# A nanobody against a thioester reductase domain: interface case study

The target was a thioester reductase (TE) domain-containing protein from Acidobacteriota, possibly shown here as one domain of a longer chain. The structures described below were predicted by computer and the interfaces scored from those models, so neither the contacts nor the outcomes were measured. Residues are numbered sequentially along each chain shown.

Target sequence: MADFTETIFLTGFPGFIAERLVERLATEEKQFFLLVQSQFVEKATDAIERIAAGTGTPLENFALIEGDITLPHLGISDEDLNDISGEITSVFHLAAVYDLAVDKETAFRVNLEGTRNVNDFCRKLPNLRRYNYISTCYVAGKRRLSK

The binder was a nanobody, a single antibody domain that reads its target through three loops, CDR1 to CDR3.

Starting design: QVQLVESGGGLVQAGDSLRLSCAASGRTSIFDAMAWFRQAPGKEREFVAAIRLSRGTTYYADSVRGRFTISKDNAKNTVNLRMNSLKSEDTAIYYCAASNLINENSIPREEQYLYWGQGTQVTVSS

Structure prediction before any mutation:
Amino acid sequence: MADFTETIFLTGFPGFIAERLVERLATEEKQFFLLVQSQFVEKATDAIERIAAGTGTPLENFALIEGDITLPHLGISDEDLNDISGEITSVFHLAAVYDLAVDKETAFRVNLEGTRNVNDFCRKLPNLRRYNYISTCYVAGKRRLSK
Amino acid sequence: QVQLVESGGGLVQAGDSLRLSCAASGRTSIFDAMAWFRQAPGKEREFVAAIRLSRGTTYYADSVRGRFTISKDNAKNTVNLRMNSLKSEDTAIYYCAASNLINENSIPREEQYLYWGQGTQVTVSS
Repeated sequence: MADFTETIFLTGFPGFIAERLVERLATEEKQFFLLVQSQFVEKATDAIERIAAGTGTPLENFALIEGDITLPHLGISDEDLNDISGEITSVFHLAAVYDLAVDKETAFRVNLEGTRNVNDFCRKLPNLRRYNYISTCYVAGKRRLSK
Repeated sequence: QVQLVESGGGLVQAGDSLRLSCAASGRTSIFDAMAWFRQAPGKEREFVAAIRLSRGTTYYADSVRGRFTISKDNAKNTVNLRMNSLKSEDTAIYYCAASNLINENSIPREEQYLYWGQGTQVTVSS
């Protein structure tokens, strides 16, 4: 698209880290496709309104895509995939950390499956130029940031 | 900037038909759903009809099903509402709305429409 130089597909939205990252990336020339689980759509809507207002980026630069990284094709229908895949030039995969993971084995499996699903999704993107993985270890470990 | 402009409202008699249009301008590529809402004096705004722009799937409130038809014109970037068999209870301000929520299997809830027109009055006299 002539109006955007980069279209960013981002997982882990909404959330503290994801919102700060989108704030830092937002410019008039960048479009965002933000993957959002159904239960967080209202929170995500509020977040893009705050980000647009705070950065001066037009609100129309941000689209929300309902989905879930634990599902095949990220829970995105084939029809929606066909509409968005050709536009995506960058992917930011934020692996979320959540205290409600009661069972270490379950949390590890879900995280691994989610990352596999995102990687499979990325392989189908014909114009992908950048893939950035932001690990849960980087986000959750403040002591490790000092390295 | 995105703008939605409604047209086609007016005064008609019960039983008549009317066609509303909503023209979307600006950077509209992120819209996947457009809808009509209405608000009668002293009442809460209510859903009327919606259409998914990618597939054309339509949704209607029970009160208008069978009487109203929502459609899109891809060439004109417009969404239309044809209202047949109008009743006095259809009297309201009709608002066009658009959402950037992408999910072809459902319609957005009212709070998930970020773009709204200023509305067009429809008055149905007996």

In the starting model, CDR3 did most of the work. Asn100 and Ile102 paired backbone to backbone with the target strand running from Phe62 to Glu66. Leu101 and Gln112 rested on the target's Val41, while Leu114 and Tyr115 covered Thr45, Leu59 and Glu60. Framework residue Val2 and the CDR1 residues Arg27 and Ile30 gathered around Glu60. In CDR2, Arg55 lay against Glu79, part of an acidic stretch that continues through Asp80 and Asp83. Two binder acids sat near target acids: Asp32 near Asp80 and Asp83, and Glu111 near Glu42. This design was the first incumbent, the design against which each new variant was compared.

1. The first variant carried R55E, in CDR2, and was strongly disfavored by the calculation, so the incumbent stayed. Arg55 had lain against the target's Glu79. With glutamate there, the model no longer placed the side chain reliably. The likely reason is charge: the mutation exchanged a positive group for a negative one beside an acidic part of the target.

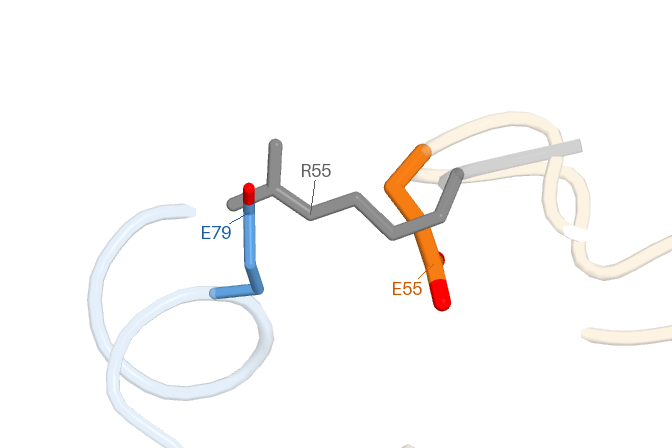
R55E beside the target's Glu79, with the old side chain in gray, the new one in orange and the target's residue in blue. Here and below, any dashes link polar atoms that lie close in one sampled model; the text goes by what most predictions agree on, which may be fewer bonds.

2. I30T, in CDR1, was neither favored nor disfavored by the calculation; it ranked level with the incumbent, which was kept. Ile30 had rested on the target's Glu60. Thr30 instead touched Gln31, Phe62 and Ala63, and its side chain hydrogen-bonded to the backbone of Glu60. Threonine is part polar and part greasy, which may be how one kind of contact made up for the other.

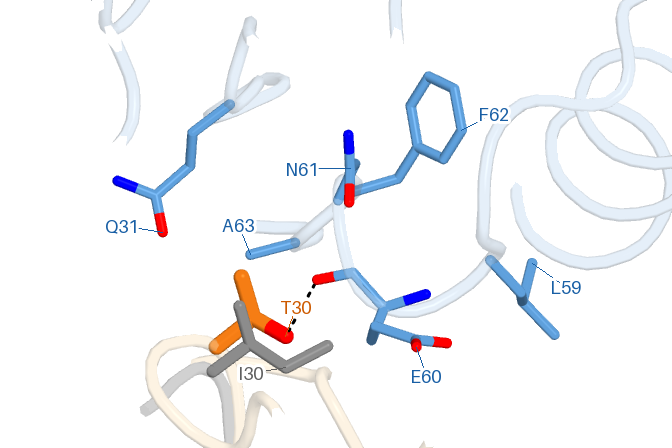
I30T among the target's Gln31, Leu59, Glu60, Asn61, Phe62 and Ala63.

3. Near the end of CDR3, Y115P was disfavored by the calculation, by a plain margin, and the incumbent held. Tyr115 had covered the target's Leu59 and Glu60, and its side chain had hydrogen-bonded to the backbone of Glu60. Pro115 had no dependable position in the model. Proline has neither an aromatic ring nor a hydroxyl group, so it probably could not replace either contact.

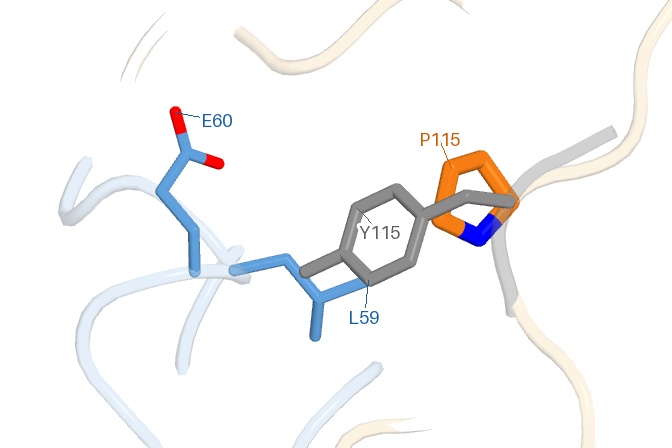
Y115P near the target's Leu59 and Glu60.

4. The next variant joined two CDR3 mutations, L101F and E111N. Together they were strongly disfavored by the calculation, and the incumbent was retained. Leu101 had nestled against the target's Val41 and Leu64, and Glu111 had stood near Glu42, an acid facing an acid. Neither new side chain was placed with confidence. Phenylalanine may have been too bulky for leucine's site, but the pair does not show which mutation did the harm.

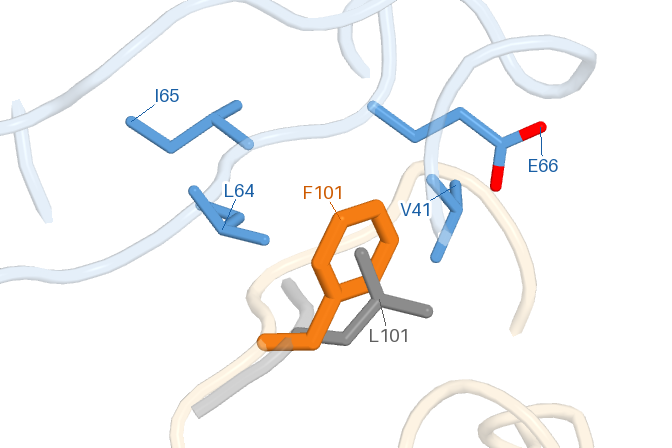
L101F near the target's Val41, Leu64, Ile65 and Glu66.

5. With N105Y, in CDR3, the calculation saw no real difference, and the incumbent remained in place. Asn105 had made only slight contact with the target's Ser77. Tyr105 lay more fully against that serine, and the side chain of Arg55 gained a hydrogen bond to the backbone of Glu79. The larger aromatic surface added contact without a predicted benefit, perhaps because Ser77 offers little greasy surface to cover.

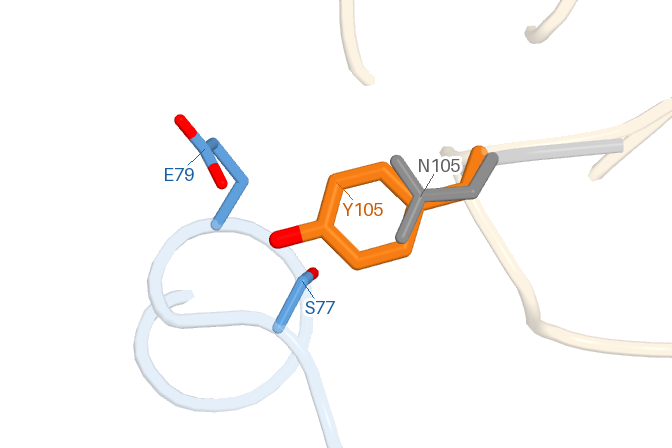
N105Y near the target's Ser77 and Glu79.

6. N103S, also in CDR3, was favored by the calculation, and this variant became the new incumbent. Asn103 had touched the target's Glu66 and hydrogen-bonded to it; the smaller Ser103 did both as well. Elsewhere, Asp32 was no longer close to Asp83, though it stayed near Asp80, and the backbone of Glu104 lost its hydrogen bond to Asp80. Less crowding of like charges may have helped, but the contacts only partly account for the gain.

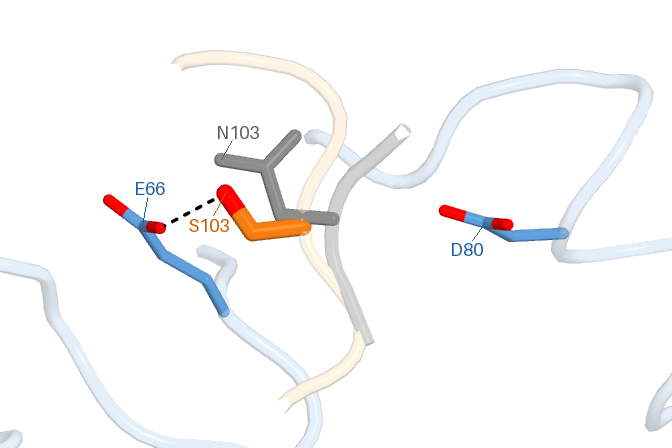
N103S near the target's Glu66 and Asp80.

7. D32L, in CDR1, was strongly disfavored by the calculation when tried on the Ser103 design, which remained the incumbent. Asp32 had sat close to the target's Asp80, a pairing of like charges that leucine would remove. Yet Leu32 could not be placed reliably. Relief from repulsion evidently did not decide the matter, and the listed contacts do not explain the result.

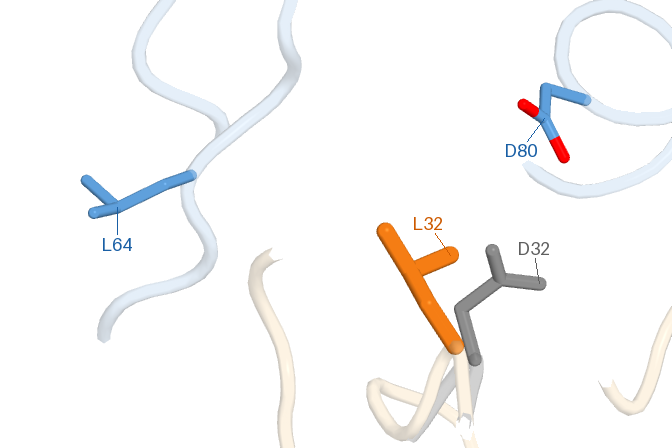
D32L near the target's Leu64 and Asp80, with the variant laid onto the earlier design's pose.

8. Two CDR3 leucines changed together in the variant with L101P and L114A, which the calculation strongly disfavored; the incumbent stood. Leu101 had met the target's Val41 and Leu64, while Leu114 had covered Thr45, Glu49 and Leu59. Neither replacement settled into a trustworthy position. Both mutations took away leucine's greasy side chain, a plausible cause, though their separate effects are unknown.

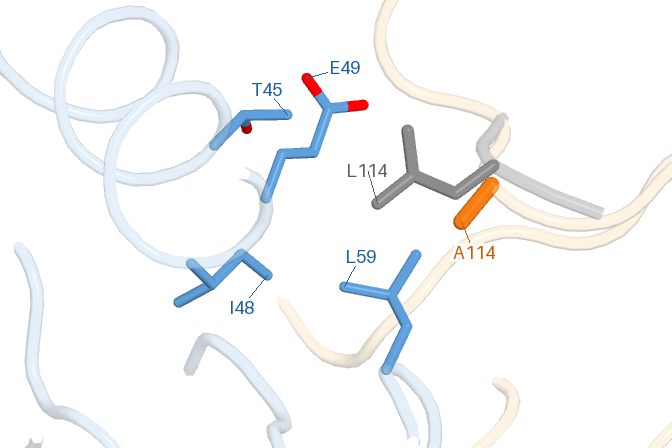
L114A near the target's Thr45, Ile48, Glu49 and Leu59, with the variant laid onto the earlier design's pose.

9. R55K in CDR2 was combined with L114R in CDR3, and the calculation strongly disfavored the pair, leaving the incumbent unchanged. Arg55 had been in contact with the target's Glu79 and formed a salt bridge with it; Leu114 had covered Thr45, Glu49 and Leu59. Both new side chains were poorly defined in the model. Lysine keeps the positive charge, so the charged Arg114 beside greasy Leu59 may have been the greater problem, but this variant cannot separate them.

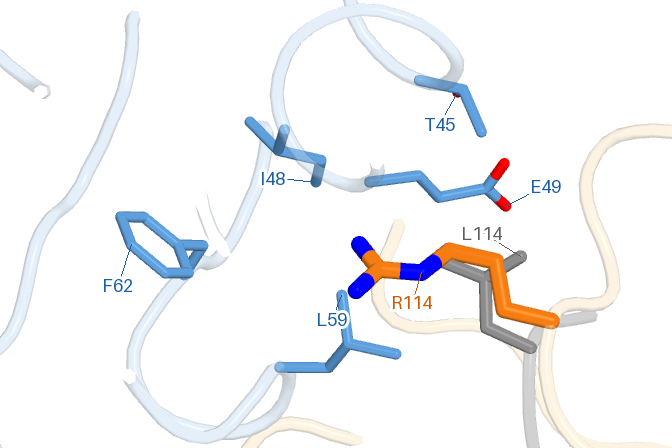
L114R near the target's Thr45, Ile48, Glu49, Leu59 and Phe62.

10. I102T and E104R, both in CDR3, were tested together and strongly disfavored by the calculation, so the incumbent was kept. Ile102 had paired through its backbone with the target's Leu64 and Glu66 while its side chain touched Ile65 and Asp80. Glu104 had rested on Ser77. Neither new residue was modelled with confidence. Threonine offers less greasy surface than isoleucine, which may have mattered, but the share belonging to E104R is unknown.

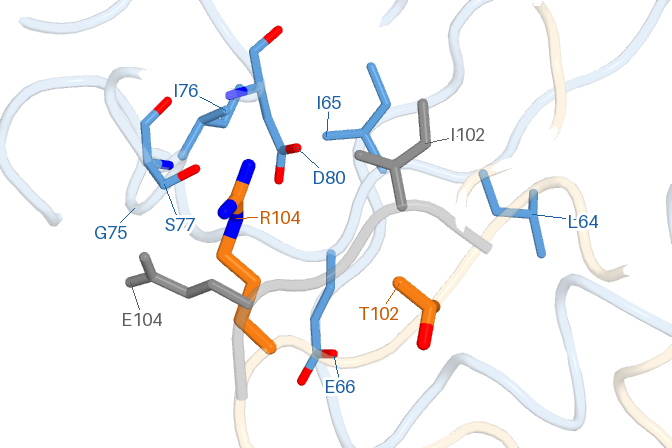
E104R and I102T near the target's Leu64, Ile65, Glu66, Gly75, Ile76, Ser77 and Asp80, with the variant laid onto the earlier design's pose.

11. The variant with N100R and E111G, again in CDR3, was strongly favored by the calculation and became the new incumbent. Asn100 had hydrogen-bonded through its side chain to the backbone of the target's Phe62 and touched Ala63. Arg100 kept the backbone pairing with Leu64, bonded to Gln31 and to the backbone of Glu60, and lay across Glu60, Phe62 and Ala63. Glu111 had been near the target's Glu42; Gly111 made only slight contact with Thr45. Phe31 now met the target's Phe33, and Asp32 moved out of Asp80's range. Arginine's longer reach and the loss of a like-charge pairing could each have contributed, but the variant does not divide the credit.

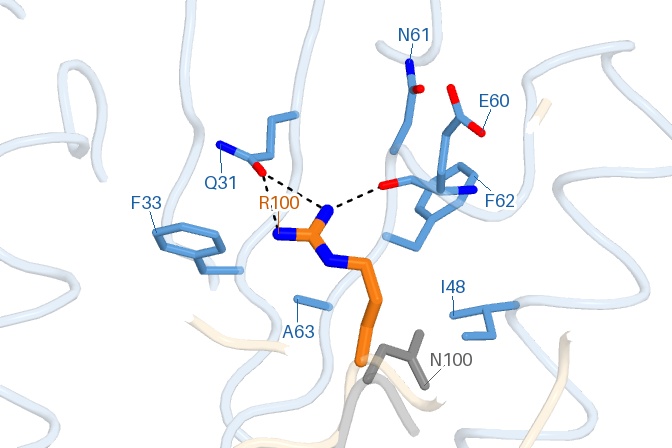
N100R near the target's Gln31, Phe33, Ile48, Glu60, Asn61, Phe62 and Ala63.

12. I30S in CDR1 and R52K in CDR2 were then introduced together; the calculation strongly disfavored them, and the incumbent survived. Ile30 now rested on the target's Asp83, whereas Arg52 had no lasting contact with the target. Neither new side chain was reliably placed. The loss of isoleucine's greasy bulk is the likelier cause, although the pair alone cannot prove it.

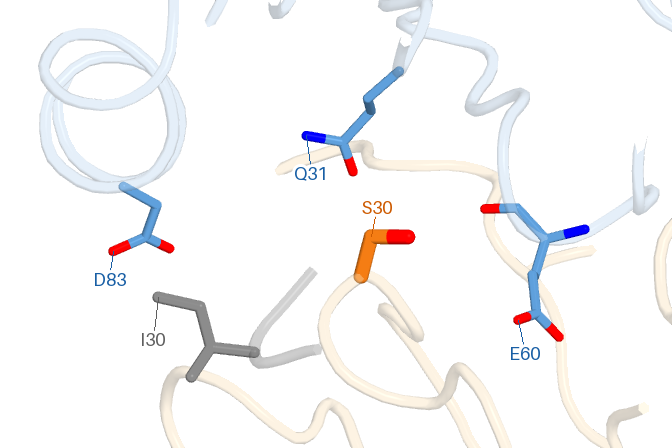
I30S near the target's Gln31, Glu60 and Asp83, with the variant laid onto the earlier design's pose.

13. L114T, tested by itself in CDR3, was strongly disfavored by the calculation, and the incumbent was not replaced. Leu114 had covered the target's Thr45, Ile48, Glu49 and Leu59; Thr114 reached only Leu59. Val2 also lost its contacts with Glu60. New polar contacts appeared, including a salt bridge from Arg27 to Glu87 and a hydrogen bond from Ser54 to Asp80, but did not rescue the ranking. The smaller, more polar threonine probably covered too little of this surface.

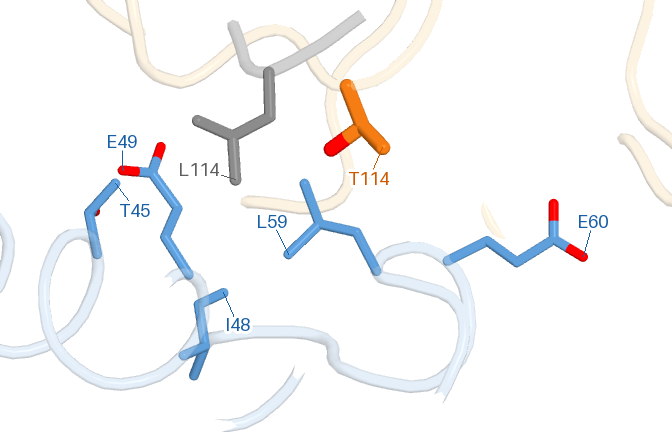
L114T near the target's Thr45, Ile48, Glu49, Leu59 and Glu60.

14. N105S and L114T, both in CDR3, formed the next variant, which was strongly disfavored by the calculation; the incumbent carried on. Asn105 had hydrogen-bonded to the target's Glu66, and Leu114 had covered Thr45, Ile48, Glu49 and Leu59. Neither replacement had a dependable position. L114T had brought a similar fall alone, so it could account for this one, leaving the effect of N105S unresolved.

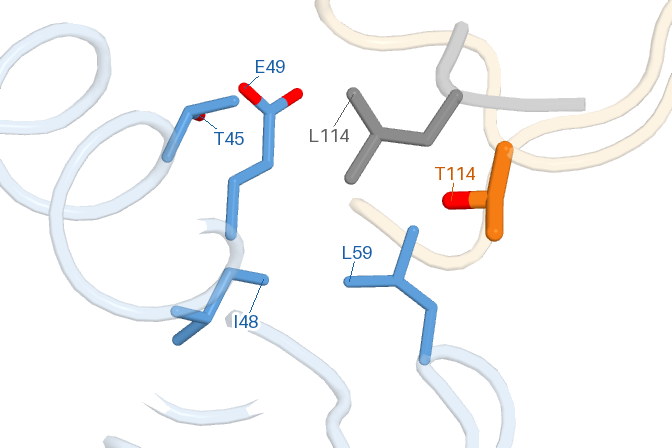
L114T near the target's Thr45, Ile48, Glu49 and Leu59.

15. Another pair, I30S in CDR1 and N105S in CDR3, was strongly disfavored by the calculation, and the incumbent stayed put. Ile30 had rested on the target's Asp83 and Asn105 had hydrogen-bonded to Glu66. Ser30 came only marginally near Gln31, and Ser105 had little more than a glancing contact with Glu66. Serine's smaller size fits both losses, but their individual weights remain unknown.

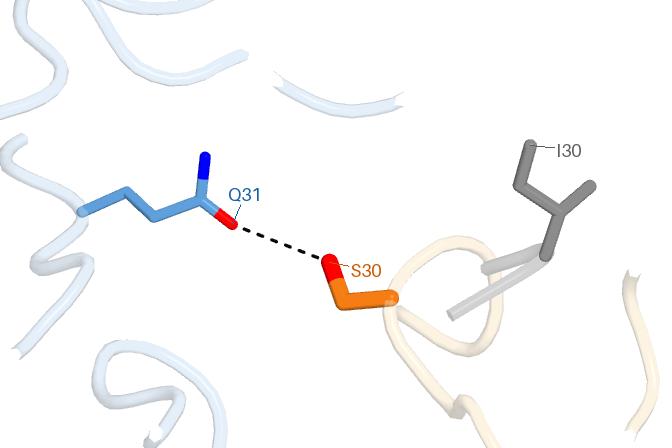
I30S near the target's Gln31, with the old binder laid onto the new pose.

16. R55K in CDR2 and I102F in CDR3 were disfavored together by the calculation, plainly rather than severely, and the incumbent was retained. Arg55 had formed salt bridges with the target's Asp80 and Asp83, hydrogen-bonded to the backbone of Glu79 and touched that residue; Lys55 kept only the touch. Phe102 preserved the backbone pairing with Leu64 and Glu66 and added contact with Ala63. Phe31, Arg100 and Tyr115 each lost some contact. The weaker charge pairing at position 55 may have cost more than the ring gained, but the mutations were not separated.

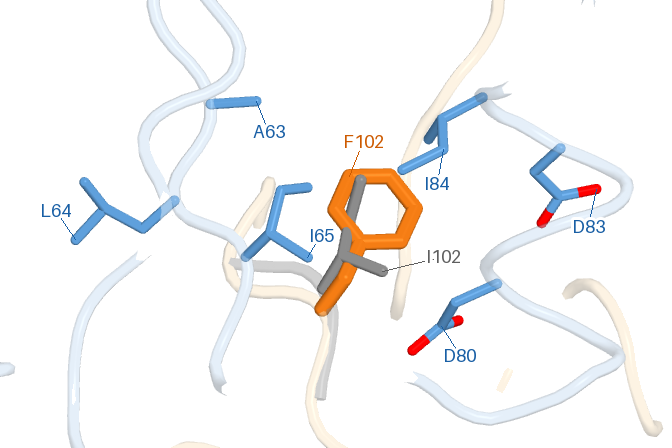
I102F near the target's Ala63, Leu64, Ile65, Asp80, Asp83 and Ile84.

17. I30S came alone this time, in CDR1, and was strongly disfavored by the calculation; the incumbent was unchanged. Ile30 had rested on the target's Asp83, while Ser30 hydrogen-bonded to Gln31. Phe31 lost its contact with Phe33, and Asp32 again lay near Asp80. The new hydrogen bond apparently did not make up for the lost greasy bulk.

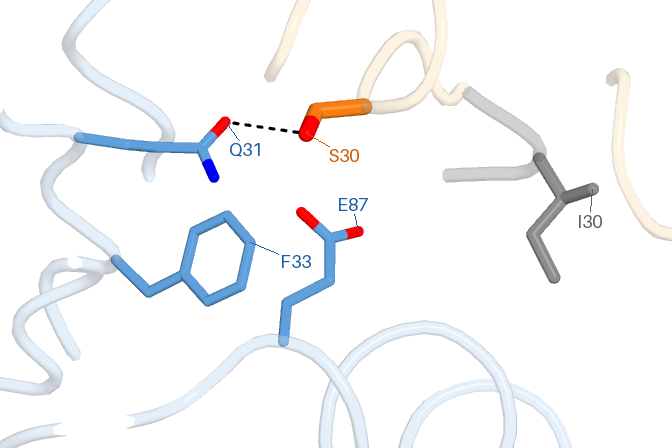
I30S near the target's Gln31, Phe33 and Glu87, with the old binder laid onto the new pose.

18. D32L returned in CDR1, now on the Arg100 design, and was again strongly disfavored by the calculation, so the incumbent remained. Asp32 had no steady contact with the target here, and Leu32 was not confidently placed. The contacts offer no explanation.

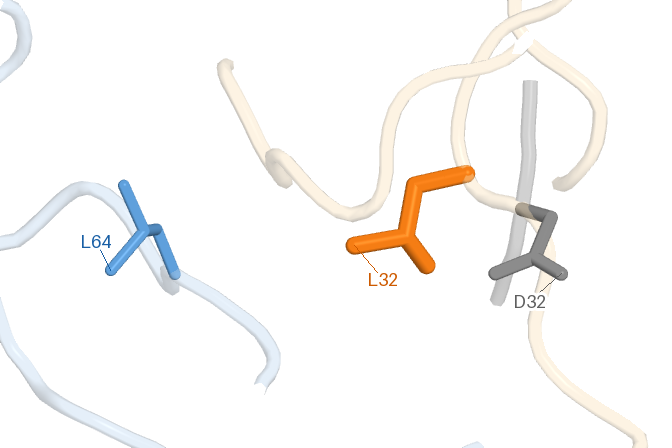
D32L near the target's Leu64.

The overall best was therefore the variant from paragraph 11, which carries N100R, N103S and E111G relative to the start. The calculation strongly favored it over the starting design, with moderate confidence in its predicted interface.

Final design: QVQLVESGGGLVQAGDSLRLSCAASGRTSIFDAMAWFRQAPGKEREFVAAIRLSRGTTYYADSVRGRFTISKDNAKNTVNLRMNSLKSEDTAIYYCAASRLISENSIPREGQYLYWGQGTQVTVSS

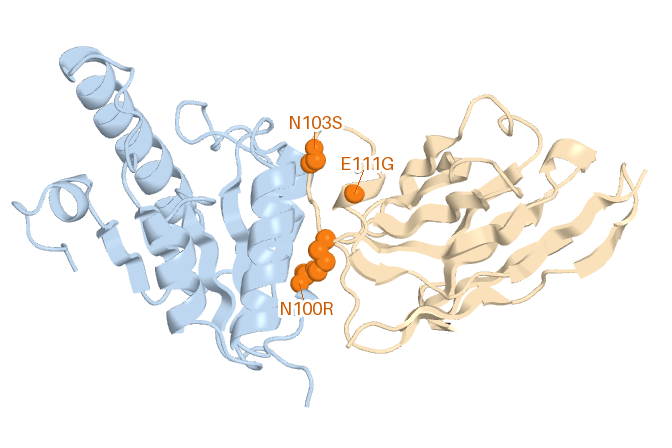
The whole final complex, with the target in pale blue, the binder in pale orange and the side chains that differ from the start as orange spheres.

What this target wants, as far as the predictions show, is a CDR3 that pairs with the strand from Phe62 to Glu66 and fills the greasy surface beside it. Position 114 has the clearest demand: leucine, covering Thr45, Ile48, Glu49 and Leu59. Threonine alone was strongly disfavored, and alanine and arginine fared no better in combinations. Tyrosine is favored over proline at 115. Position 103 needs a small polar side chain that can reach Glu66, with serine preferred to asparagine. Arginine at 100 is promising, but its gain came with E111G.

At 55, the acidic stretch from Glu79 to Asp83 favors a positive side chain. Glutamate was strongly disfavored, and lysine remains uncertain because it was tried only alongside other mutations. At 30, isoleucine is the safer choice in the final design; threonine was neutral in the starting design, but serine was strongly disfavored. Leucines at 101 and isoleucine at 102 look worth keeping, though no variant tested either position alone.

The predictions advise against placing glutamate at 55, shrinking or charging position 114, and assuming that every nearby acid should go. Asp32 resisted replacement by leucine twice, for reasons the contacts do not reveal.